# Nanobody substitutions against a barstar domain-containing protein

The target was a barstar (barnase inhibitor) domain-containing protein from Actinomycetes.

Target sequence: MPFPRPPIRSELPWLTSGPLWRIHVDGQEELDAFLHRWDYERVILEGSRMTTRASAHAHLHEVFDLAAWAGPNWDAFNDAFGHWVTQHDGIRLAVIWRDLDIAAAAAPASTAEMVWGLLECKVGDMPTLNPRNTAEITMDLFVVGDGDDFDRPT

Starting nanobody, numbered sequentially along the chain: QVQLQESGGGLVQAGGSLRLSCTTSGFTDDSAFVSWFRQAPGEEREFVGDIRYSGDRARYADSVKGRFTISRDNAKNTFYLQMNSLKTEDTAVYYCARRPPTFGEIFNPTYWPWGQGTQVTVSS

In silico complex, binder last:
Amino acid sequence: MPFPRPPIRSELPWLTSGPLWRIHVDGQEELDAFLHRWDYERVILEGSRMTTRASAHAHLHEVFDLAAWAGPNWDAFNDAFGHWVTQHDGIRLAVIWRDLDIAAAAAPASTAEMVWGLLECKVGDMPTLNPRNTAEITMDLFVVGDGDDFDRPT
Amino acid sequence: QVQLQESGGGLVQAGGSLRLSCTTSGFTDDSAFVSWFRQAPGEEREFVGDIRYSGDRARYADSVKGRFTISRDNAKNTFYLQMNSLKTEDTAVYYCARRPPTFGEIFNPTYWPWGQGTQVTVSS
Repeated sequence: MPFPRPPIRSELPWLTSGPLWRIHVDGQEELDAFLHRWDYERVILEGSRMTTRASAHAHLHEVFDLAAWAGPNWDAFNDAFGHWVTQHDGIRLAVIWRDLDIAAAAAPASTAEMVWGLLECKVGDMPTLNPRNTAEITMDLFVVGDGDDFDRPT
Repeated sequence: QVQLQESGGGLVQAGGSLRLSCTTSGFTDDSAFVSWFRQAPGEEREFVGDIRYSGDRARYADSVKGRFTISRDNAKNTFYLQMNSLKTEDTAVYYCARRPPTFGEIFNPTYWPWGQGTQVTVSS
């Protein structure tokens, strides 16, 4: 059974944020060690590639290898991601967002929508709409940055 | 009130160099960043690079790494964008802006004051 959720606050006691964990770049080594120790699969979102609504959705589909399911919108993503979950039952997934501030500077409304959409996926662990499908994943969201309100080791 | 003003734009031949200035006033918080963006006609705004107001932690877009350098004149509240090995695709209006220092502020455009822009044109 792939689910208990790792005790992230016990493992990284300097974290005060969540459910979207804000990791200062100085904490990246400890984050990487934690993710490795708990066998997380990793997906990297590059904010520098997410400077429009269209490019943000294209990038999101690319990192999950969902191009065959493509529409650059949330309905298309939700459908394709539900299928992706059935192929990855029992994993721990870390979605790690870099340079989110670049995306927010260029397209603040689109970037806020992306943050909210991914948080909704995390809260539900995005169960499929098909009631016969029992696949489940654990999903954790991280933003790596250098802002004053990012968590860092002491 | 935070204000930023760009200067130093102009016409330059491909392969040439140009230095832009961003003169700042009203910064009371040196944890913010001075960010450079550019926009060509009919295109979306593109990040170029930034630096913390205190003069450290410079970051650059991949398209300009190794060619552009951001620095601060410690005496004058002025930031520079040194552009070398210029290409025709660098043609744009260049803007400097204040990037807010916290995650909670980055989604609110009222915390991102912008300059008026300076035109850079790179001819072949």

All structures and binding outcomes described here were computed predictions, not measurements.

## P101A and Y111A

The first mutant combined P101A and Y111A in CDR3 and ranked far higher than the starting nanobody, becoming the working design. Binder Pro101 had made a backbone hydrogen bond with target Asp148, whereas Ala101 only grazed that loop. Binder position 111 had no lasting contact as either residue.

Elsewhere, binder Arg52 gained a salt bridge to target Asp146, and binder Phe47 and Phe107 reached target Ala106 and Leu100, while the binder's Ser31, Phe33 and Glu44 lost contacts. Removing the proline may have let CDR3 settle differently, but neither substitution was tested alone.

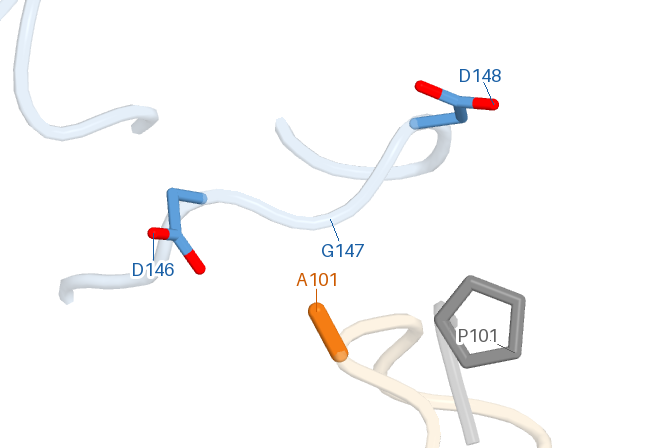
P101A beside target Asp146, Gly147 and Asp148, with the old side chain in gray, the new one in orange and target residues in blue. Only one of the repeated predictions is pictured each time, with dashes for its possible hydrogen bonds; a bond that most other predictions lack is treated as absent in the text.

## A101G and I106L

The predicted effect of A101G with I106L, both in CDR3, was negative, and neither was kept. Binder Gly101 still skimmed the target's acidic loop, and Leu106 lay against target Asp101 and Ala104 as isoleucine had. Binder Phe107 lost target Leu100, although binder Arg52 gained a hydrogen bond to the backbone of target Asp146. These small shifts did not clearly explain the result.

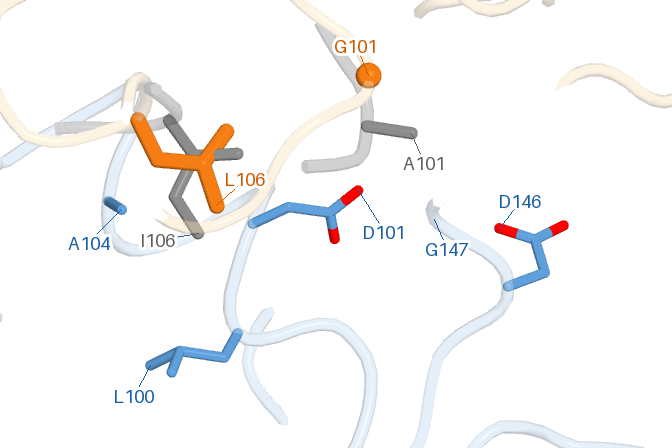
I106L and A101G with target Leu100, Asp101, Ala104, Asp146 and Gly147.

## R57L, G104L and F107D

A mutant carrying R57L in CDR2 with G104L and F107D in CDR3 came out far behind in the prediction and was dropped. It could not be placed reliably on the target. In the working design, binder Phe107 had rested on target Leu100, Ala104, Thr111 and Ala112, a mostly nonpolar patch where burying an aspartate would probably be costly. Binder Gly104 had made a backbone hydrogen bond to target Asp149, and binder Arg57 had brushed target Asp146, so those substitutions could also have contributed.

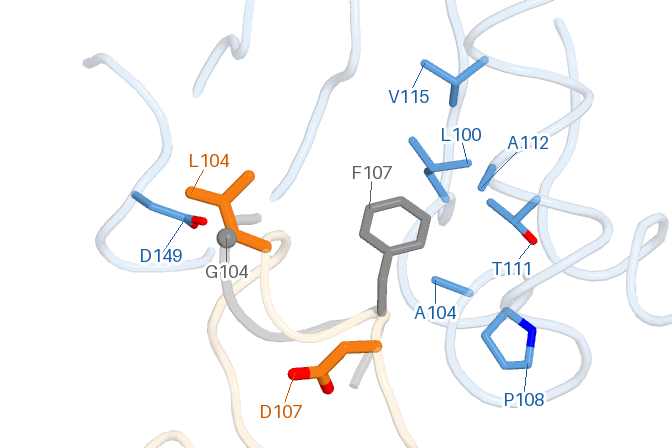
F107D and G104L with target Leu100, Ala104, Pro108, Thr111, Ala112, Val115 and Asp149.

## D50F and F103Y

Pairing D50F in CDR2 with F103Y in CDR3 had a strongly negative predicted effect, leaving the working design unchanged. No dependable pose emerged. Binder Phe103 had occupied a pocket formed by target Leu20, Arg22, Leu100, Val143 and Phe150, whose largely hydrophobic lining may not have suited a tyrosine hydroxyl. Binder Asp50 had only just reached target Ile102, and a bulky ring there might have crowded its neighbors.

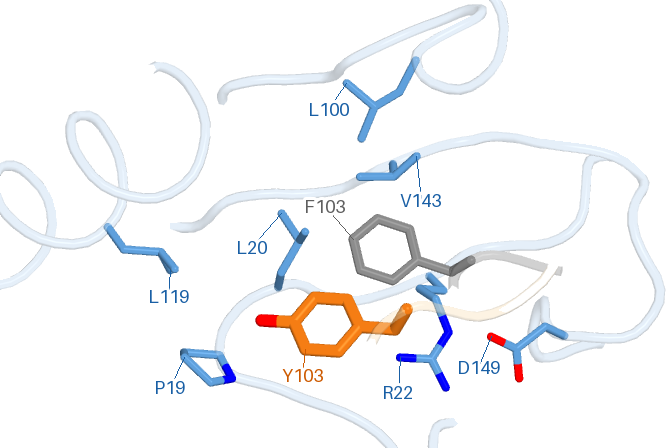
F103Y among target Pro19, Leu20, Arg22, Leu100, Leu119, Val143 and Asp149.

## R59H, I106F and P109I

With R59H in CDR2 and I106F and P109I in CDR3, the nanobody ranked far lower and was set aside. Its placement was uncertain, so only the old contacts offered clues. Binder Arg59 had formed salt bridges with target Asp99 and Asp101, which a shorter, mostly neutral histidine was unlikely to preserve. The other substitutions added bulk where binder Ile106 had met target Asp101 and Ala104, and removed the binder ring lying against target Pro108.

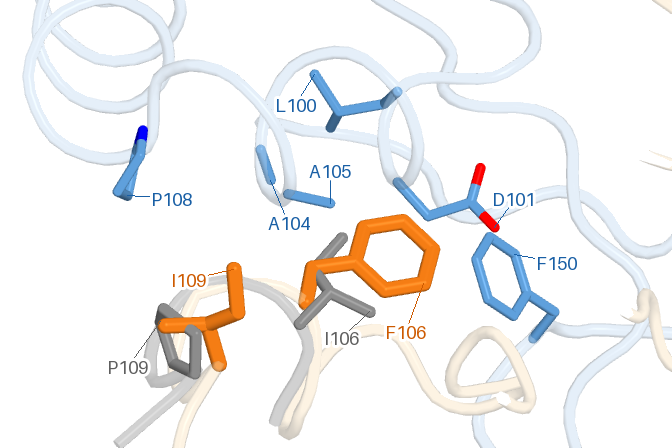
I106F and P109I with target Leu100, Asp101, Ala104, Ala105, Pro108 and Phe150.

## A101G and G104W

The CDR3 pair A101G and G104W came out behind in the prediction and was not carried forward. Binder Trp104 lacked glycine's backbone hydrogen bond to target Asp149 and offered only glancing contact with target Leu20 and Arg22 in return. Binder Gly101 stayed loosely engaged, and binder Thr102 lost its packing against target Asp149. Although binder Ser31 gained a hydrogen bond to target Asp148, binder Asp29 approached the same carboxylate, a possible source of repulsion.

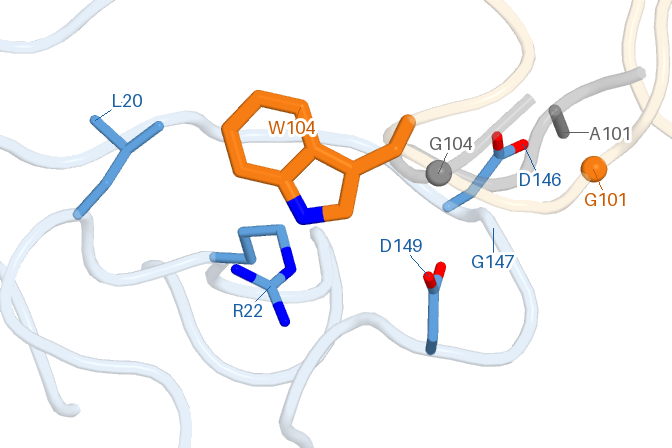
A101G and G104W with target Leu20, Arg22, Asp146, Gly147 and Asp149.

## R99K and P109E

R99K and P109E, both in CDR3, together ranked far lower than the working design and were discarded. Binder Lys99 preserved arginine's salt bridge to target Asp101, but binder Glu109 hardly reached target Pro108. The pose shifted, and binder Phe47 and Phe107 lost target Ala106 and Leu100. A flexible, charged glutamate was plausibly a poor replacement for ring-to-ring packing, though the lysine could not be ruled out.

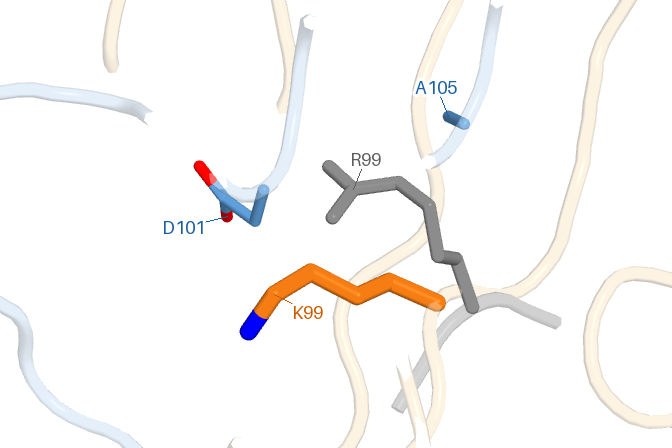
R99K beside target Asp101 and Ala105.

## S31T and R99N

For S31T in CDR1 with R99N in CDR3, the predicted effect was positive, and this mutant became the working design. Binder Thr31 remained peripheral, much like serine. Binder Asn99 replaced the salt bridge to target Asp101 with a hydrogen bond.

The binder's Phe33 and Ala101 now rested against target Asp146, and Ala101 made a backbone hydrogen bond with target Gly147, while binder Phe47 lost target Ala106. The compact asparagine may have allowed a closer fit to the acidic loop, but its effect was not separated from that of S31T.

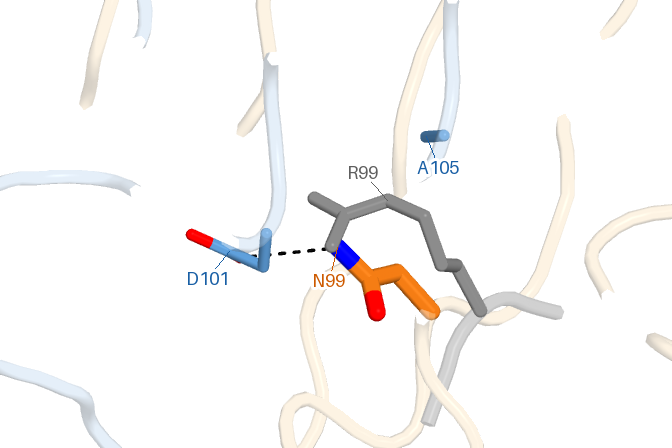
R99N beside target Asp101 and Ala105.

## P100N and P109I

Replacing two CDR3 prolines through P100N and P109I put the mutant far behind in the prediction, so both prolines stayed. Binder position 100 grazed target Gly147 before and after. Binder Ile109 kept target Ala105 but lost target Pro108, and binder Asp29 drew near the like charge of target Asp148. These changes seemed modest for so large a drop, suggesting that one or both prolines also helped hold the loop's shape.

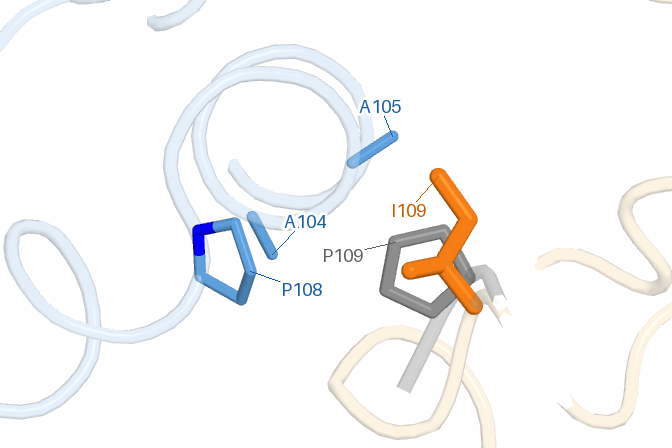
P109I with target Ala104, Ala105 and Pro108.

## A101G and G104P

The mutant with A101G and G104P in CDR3 ranked far lower and was not retained. Binder Gly101 lost alanine's packing against target Asp146 and its backbone bond with target Gly147. Binder Pro104 made no stable contact, giving up the bond to target Asp149, as might be expected of a residue without an amide hydrogen. Binder Asn99 also lost its bond to target Asp101. New hydrogen bonds from the binder's Thr31 and Arg52 apparently did not compensate.

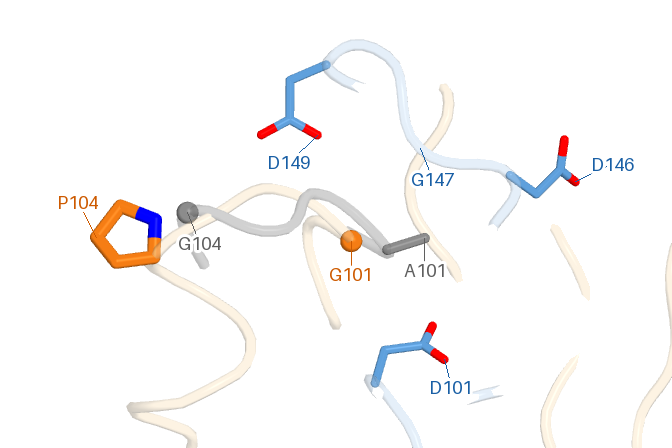
A101G and G104P with target Asp101, Asp146, Gly147 and Asp149.

## T31S and I106L

Combining the CDR1 reversion T31S with I106L in CDR3 had a large negative predicted effect, and the working design stood. Binder Ser31 was as marginal as threonine had been. Binder Leu106 retained target Leu100 and Asp101 but lost target Ala104. Despite some gains elsewhere, binder Pro109 came away from target Ala105 and Pro108, and binder Ala101 from target Asp146. Isoleucine's branching near the backbone may have supported CDR3 better, although I106L was never tested alone.

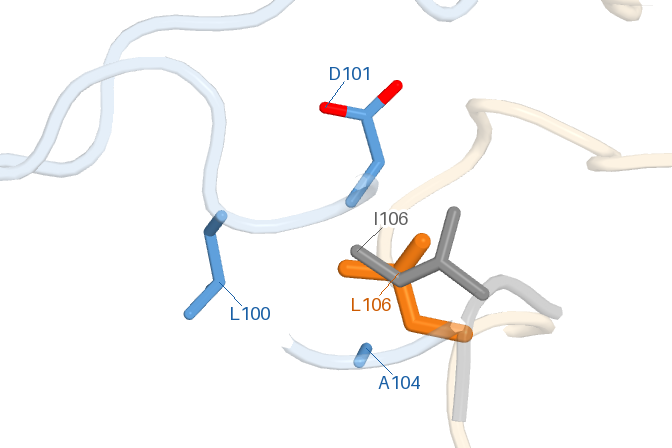
I106L with target Leu100, Asp101 and Ala104.

## N99R and T102S

N99R with T102S, both in CDR3, ranked lower and was left out. Binder Arg99 recovered the salt bridge to target Asp101, while binder Ser102, lacking threonine's methyl group, no longer sat closely against target Gly147 and Asp149. Binder Phe103 lost target Leu100, and binder Pro109 lost target Ala105. Restoring the charge pair seemingly did not offset the looser packing.

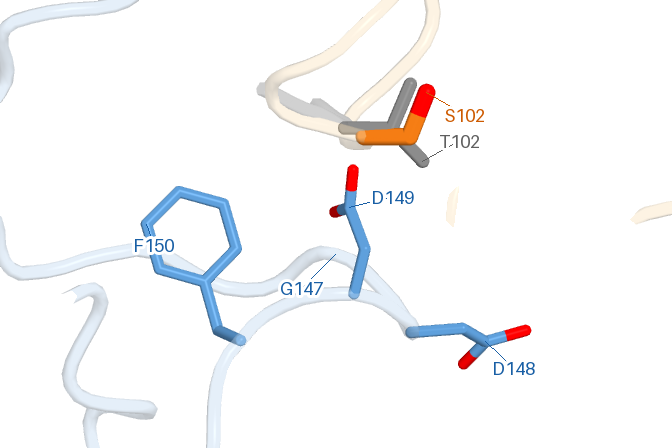
T102S beside target Gly147, Asp148, Asp149 and Phe150.

## T31S, T102S and I106L

Together, T31S, T102S and I106L came out behind in the prediction, and none was adopted. Binder Ser31 stayed peripheral, and Leu106 kept all of isoleucine's partners. Binder Ser102 again only skimmed the acidic loop, and binder Phe103 again lost target Leu100, hinting that threonine helped seat its neighbor. The contacts did not clearly explain why this mutant fell less than the one with only T31S and I106L.

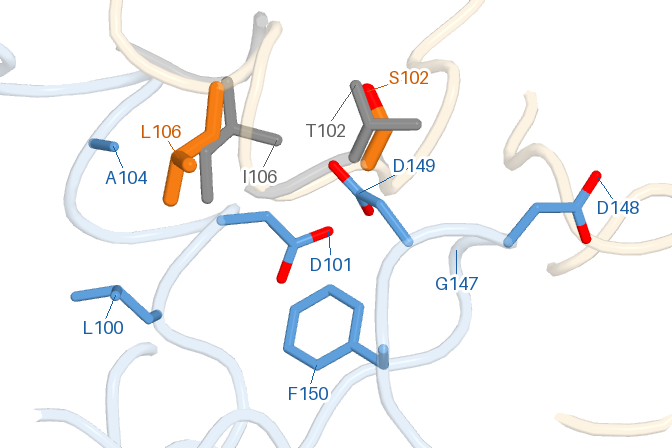
I106L and T102S with target Leu100, Asp101, Ala104 and Gly147 through Phe150.

## R52K, F103M and F107L

The mutant joining R52K in CDR2 to F103M and F107L in CDR3 came out ahead in the prediction and became the working design. Binder Lys52 kept the salt bridge to target Asp146 and also packed against it. Binder Met103 preserved phenylalanine's pocket contacts and backbone bond to target Asp149 while adding target Val115. At binder position 107, leucine traded target Ala104, Thr111 and Ala112 for Val115 and Trp116.

In the binder framework, Phe37 gained target Ile102 and Ala106, and Glu44 hydrogen-bonded to target Thr52. Binder Arg57 lost a salt bridge to target Asp99, and binder Ala101 lost its hold on the acidic loop. Flexible aliphatic side chains may have fitted the hydrophobic surface better than rings, but the gain belonged to the three substitutions jointly.

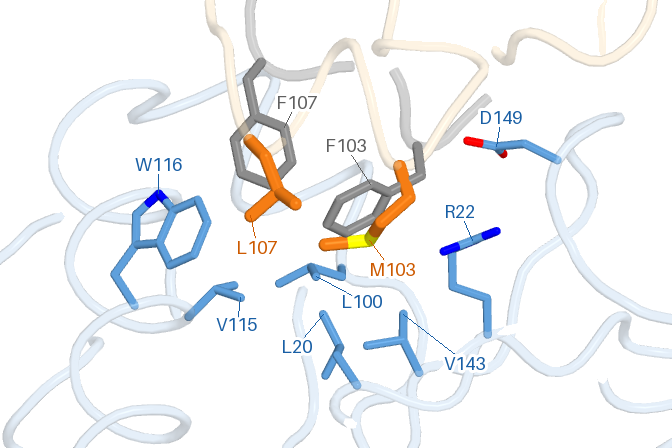
F103M and F107L with target Leu20, Arg22, Leu100, Val115, Trp116, Val143 and Asp149.

## R59F and T102K

The predicted effect of R59F in CDR2 with T102K in CDR3 was strongly negative, and both were dropped. The mutant had no reliable placement. Binder Arg59 had bridged target Asp99 and Asp101 while lying against target Ile102, and phenylalanine could offer packing but no charge. Lysine might have complemented target Asp149, but it may have been too long for the space binder Thr102 had occupied.

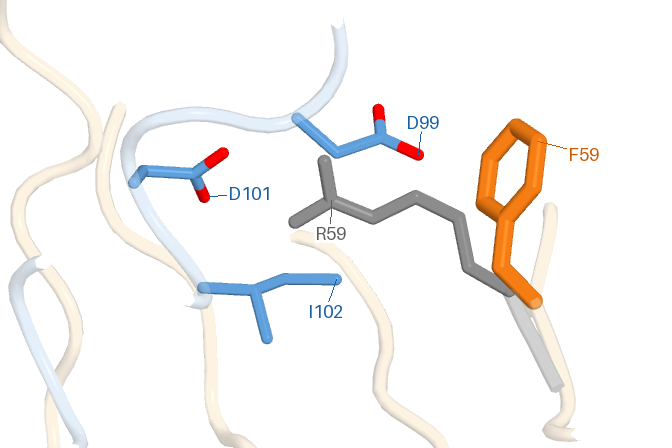
R59F laid onto the earlier design's pose, with target Asp99, Asp101 and Ile102.

## R59K, T102N and P109W

With R59K in CDR2 and T102N and P109W in CDR3, the mutant ranked far lower and did not replace the working design. Its pose was also uncertain. Binder Lys59 kept the charge but lacked arginine's broad guanidinium group, which may have been needed to engage both target aspartates. The other substitutions could also have been responsible, since binder Thr102 had fitted against target Asp149, and binder Pro109 against target Pro108 and Ala112.

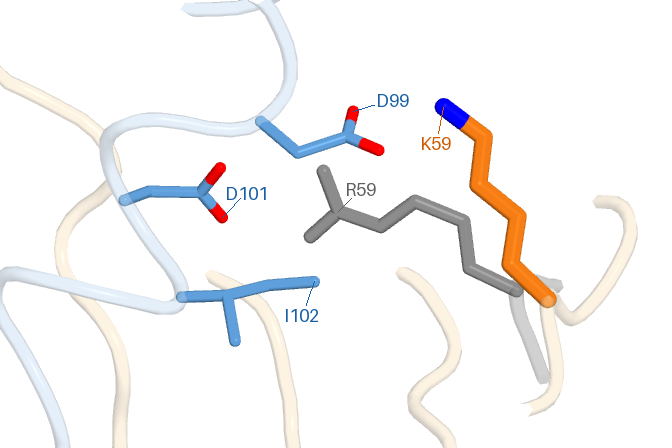
R59K laid onto the earlier design's pose, with target Asp99, Asp101 and Ile102.

## S31T, R52K, R99N, P101A, F103M, F107L and Y111A combined

The best design overall carried these seven substitutions. It ranked far higher than the starting nanobody, and its interface was predicted with confidence.

Final sequence: QVQLQESGGGLVQAGGSLRLSCTTSGFTDDTAFVSWFRQAPGEEREFVGDIKYSGDRARYADSVKGRFTISRDNAKNTFYLQMNSLKTEDTAVYYCARNPATMGEILNPTAWPWGQGTQVTVSS

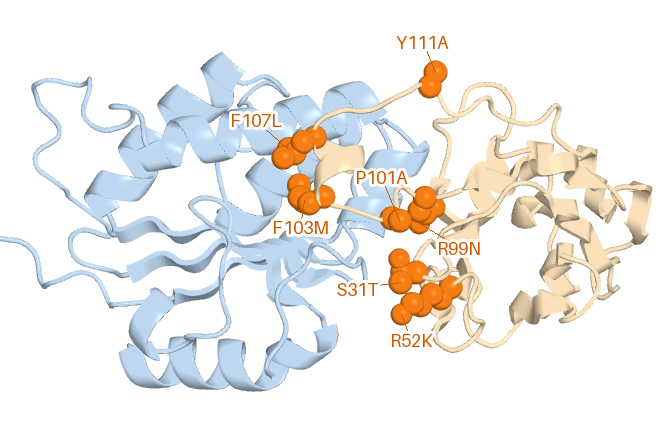
The whole final complex, with the target in pale blue, the binder in pale orange and side chains that differ from the start as orange spheres.

The predictions favored a hydrophobic CDR3 center. Binder Met103 filled the pocket around target Leu20, Leu100, Val143 and Phe150, binder Leu107 met target Val115 and Trp116, and binder Ile106 covered target Leu100, Asp101 and Ala104. The binder's Pro100, Pro109, Phe37 and Phe47 extended this packing along the target's helices.

Around that center, they favored partners for the target's aspartates: binder Arg59 for target Asp99 and Asp101, a compact hydrogen-bonding asparagine at binder position 99 for target Asp101, and binder Lys52 and Arg57 for target Asp146. Binder Thr102 and the backbones of Met103 and Gly104 held target Asp149.

Mutants ranked lower when they replaced the binder's Arg59, Thr102, Gly104, Ile106 or Pro109, put glycine at binder position 101, or brought a hydroxyl to position 103 or a negative charge to position 107. Because every mutant combined substitutions, these were patterns across the predictions and not isolated effects of single residues.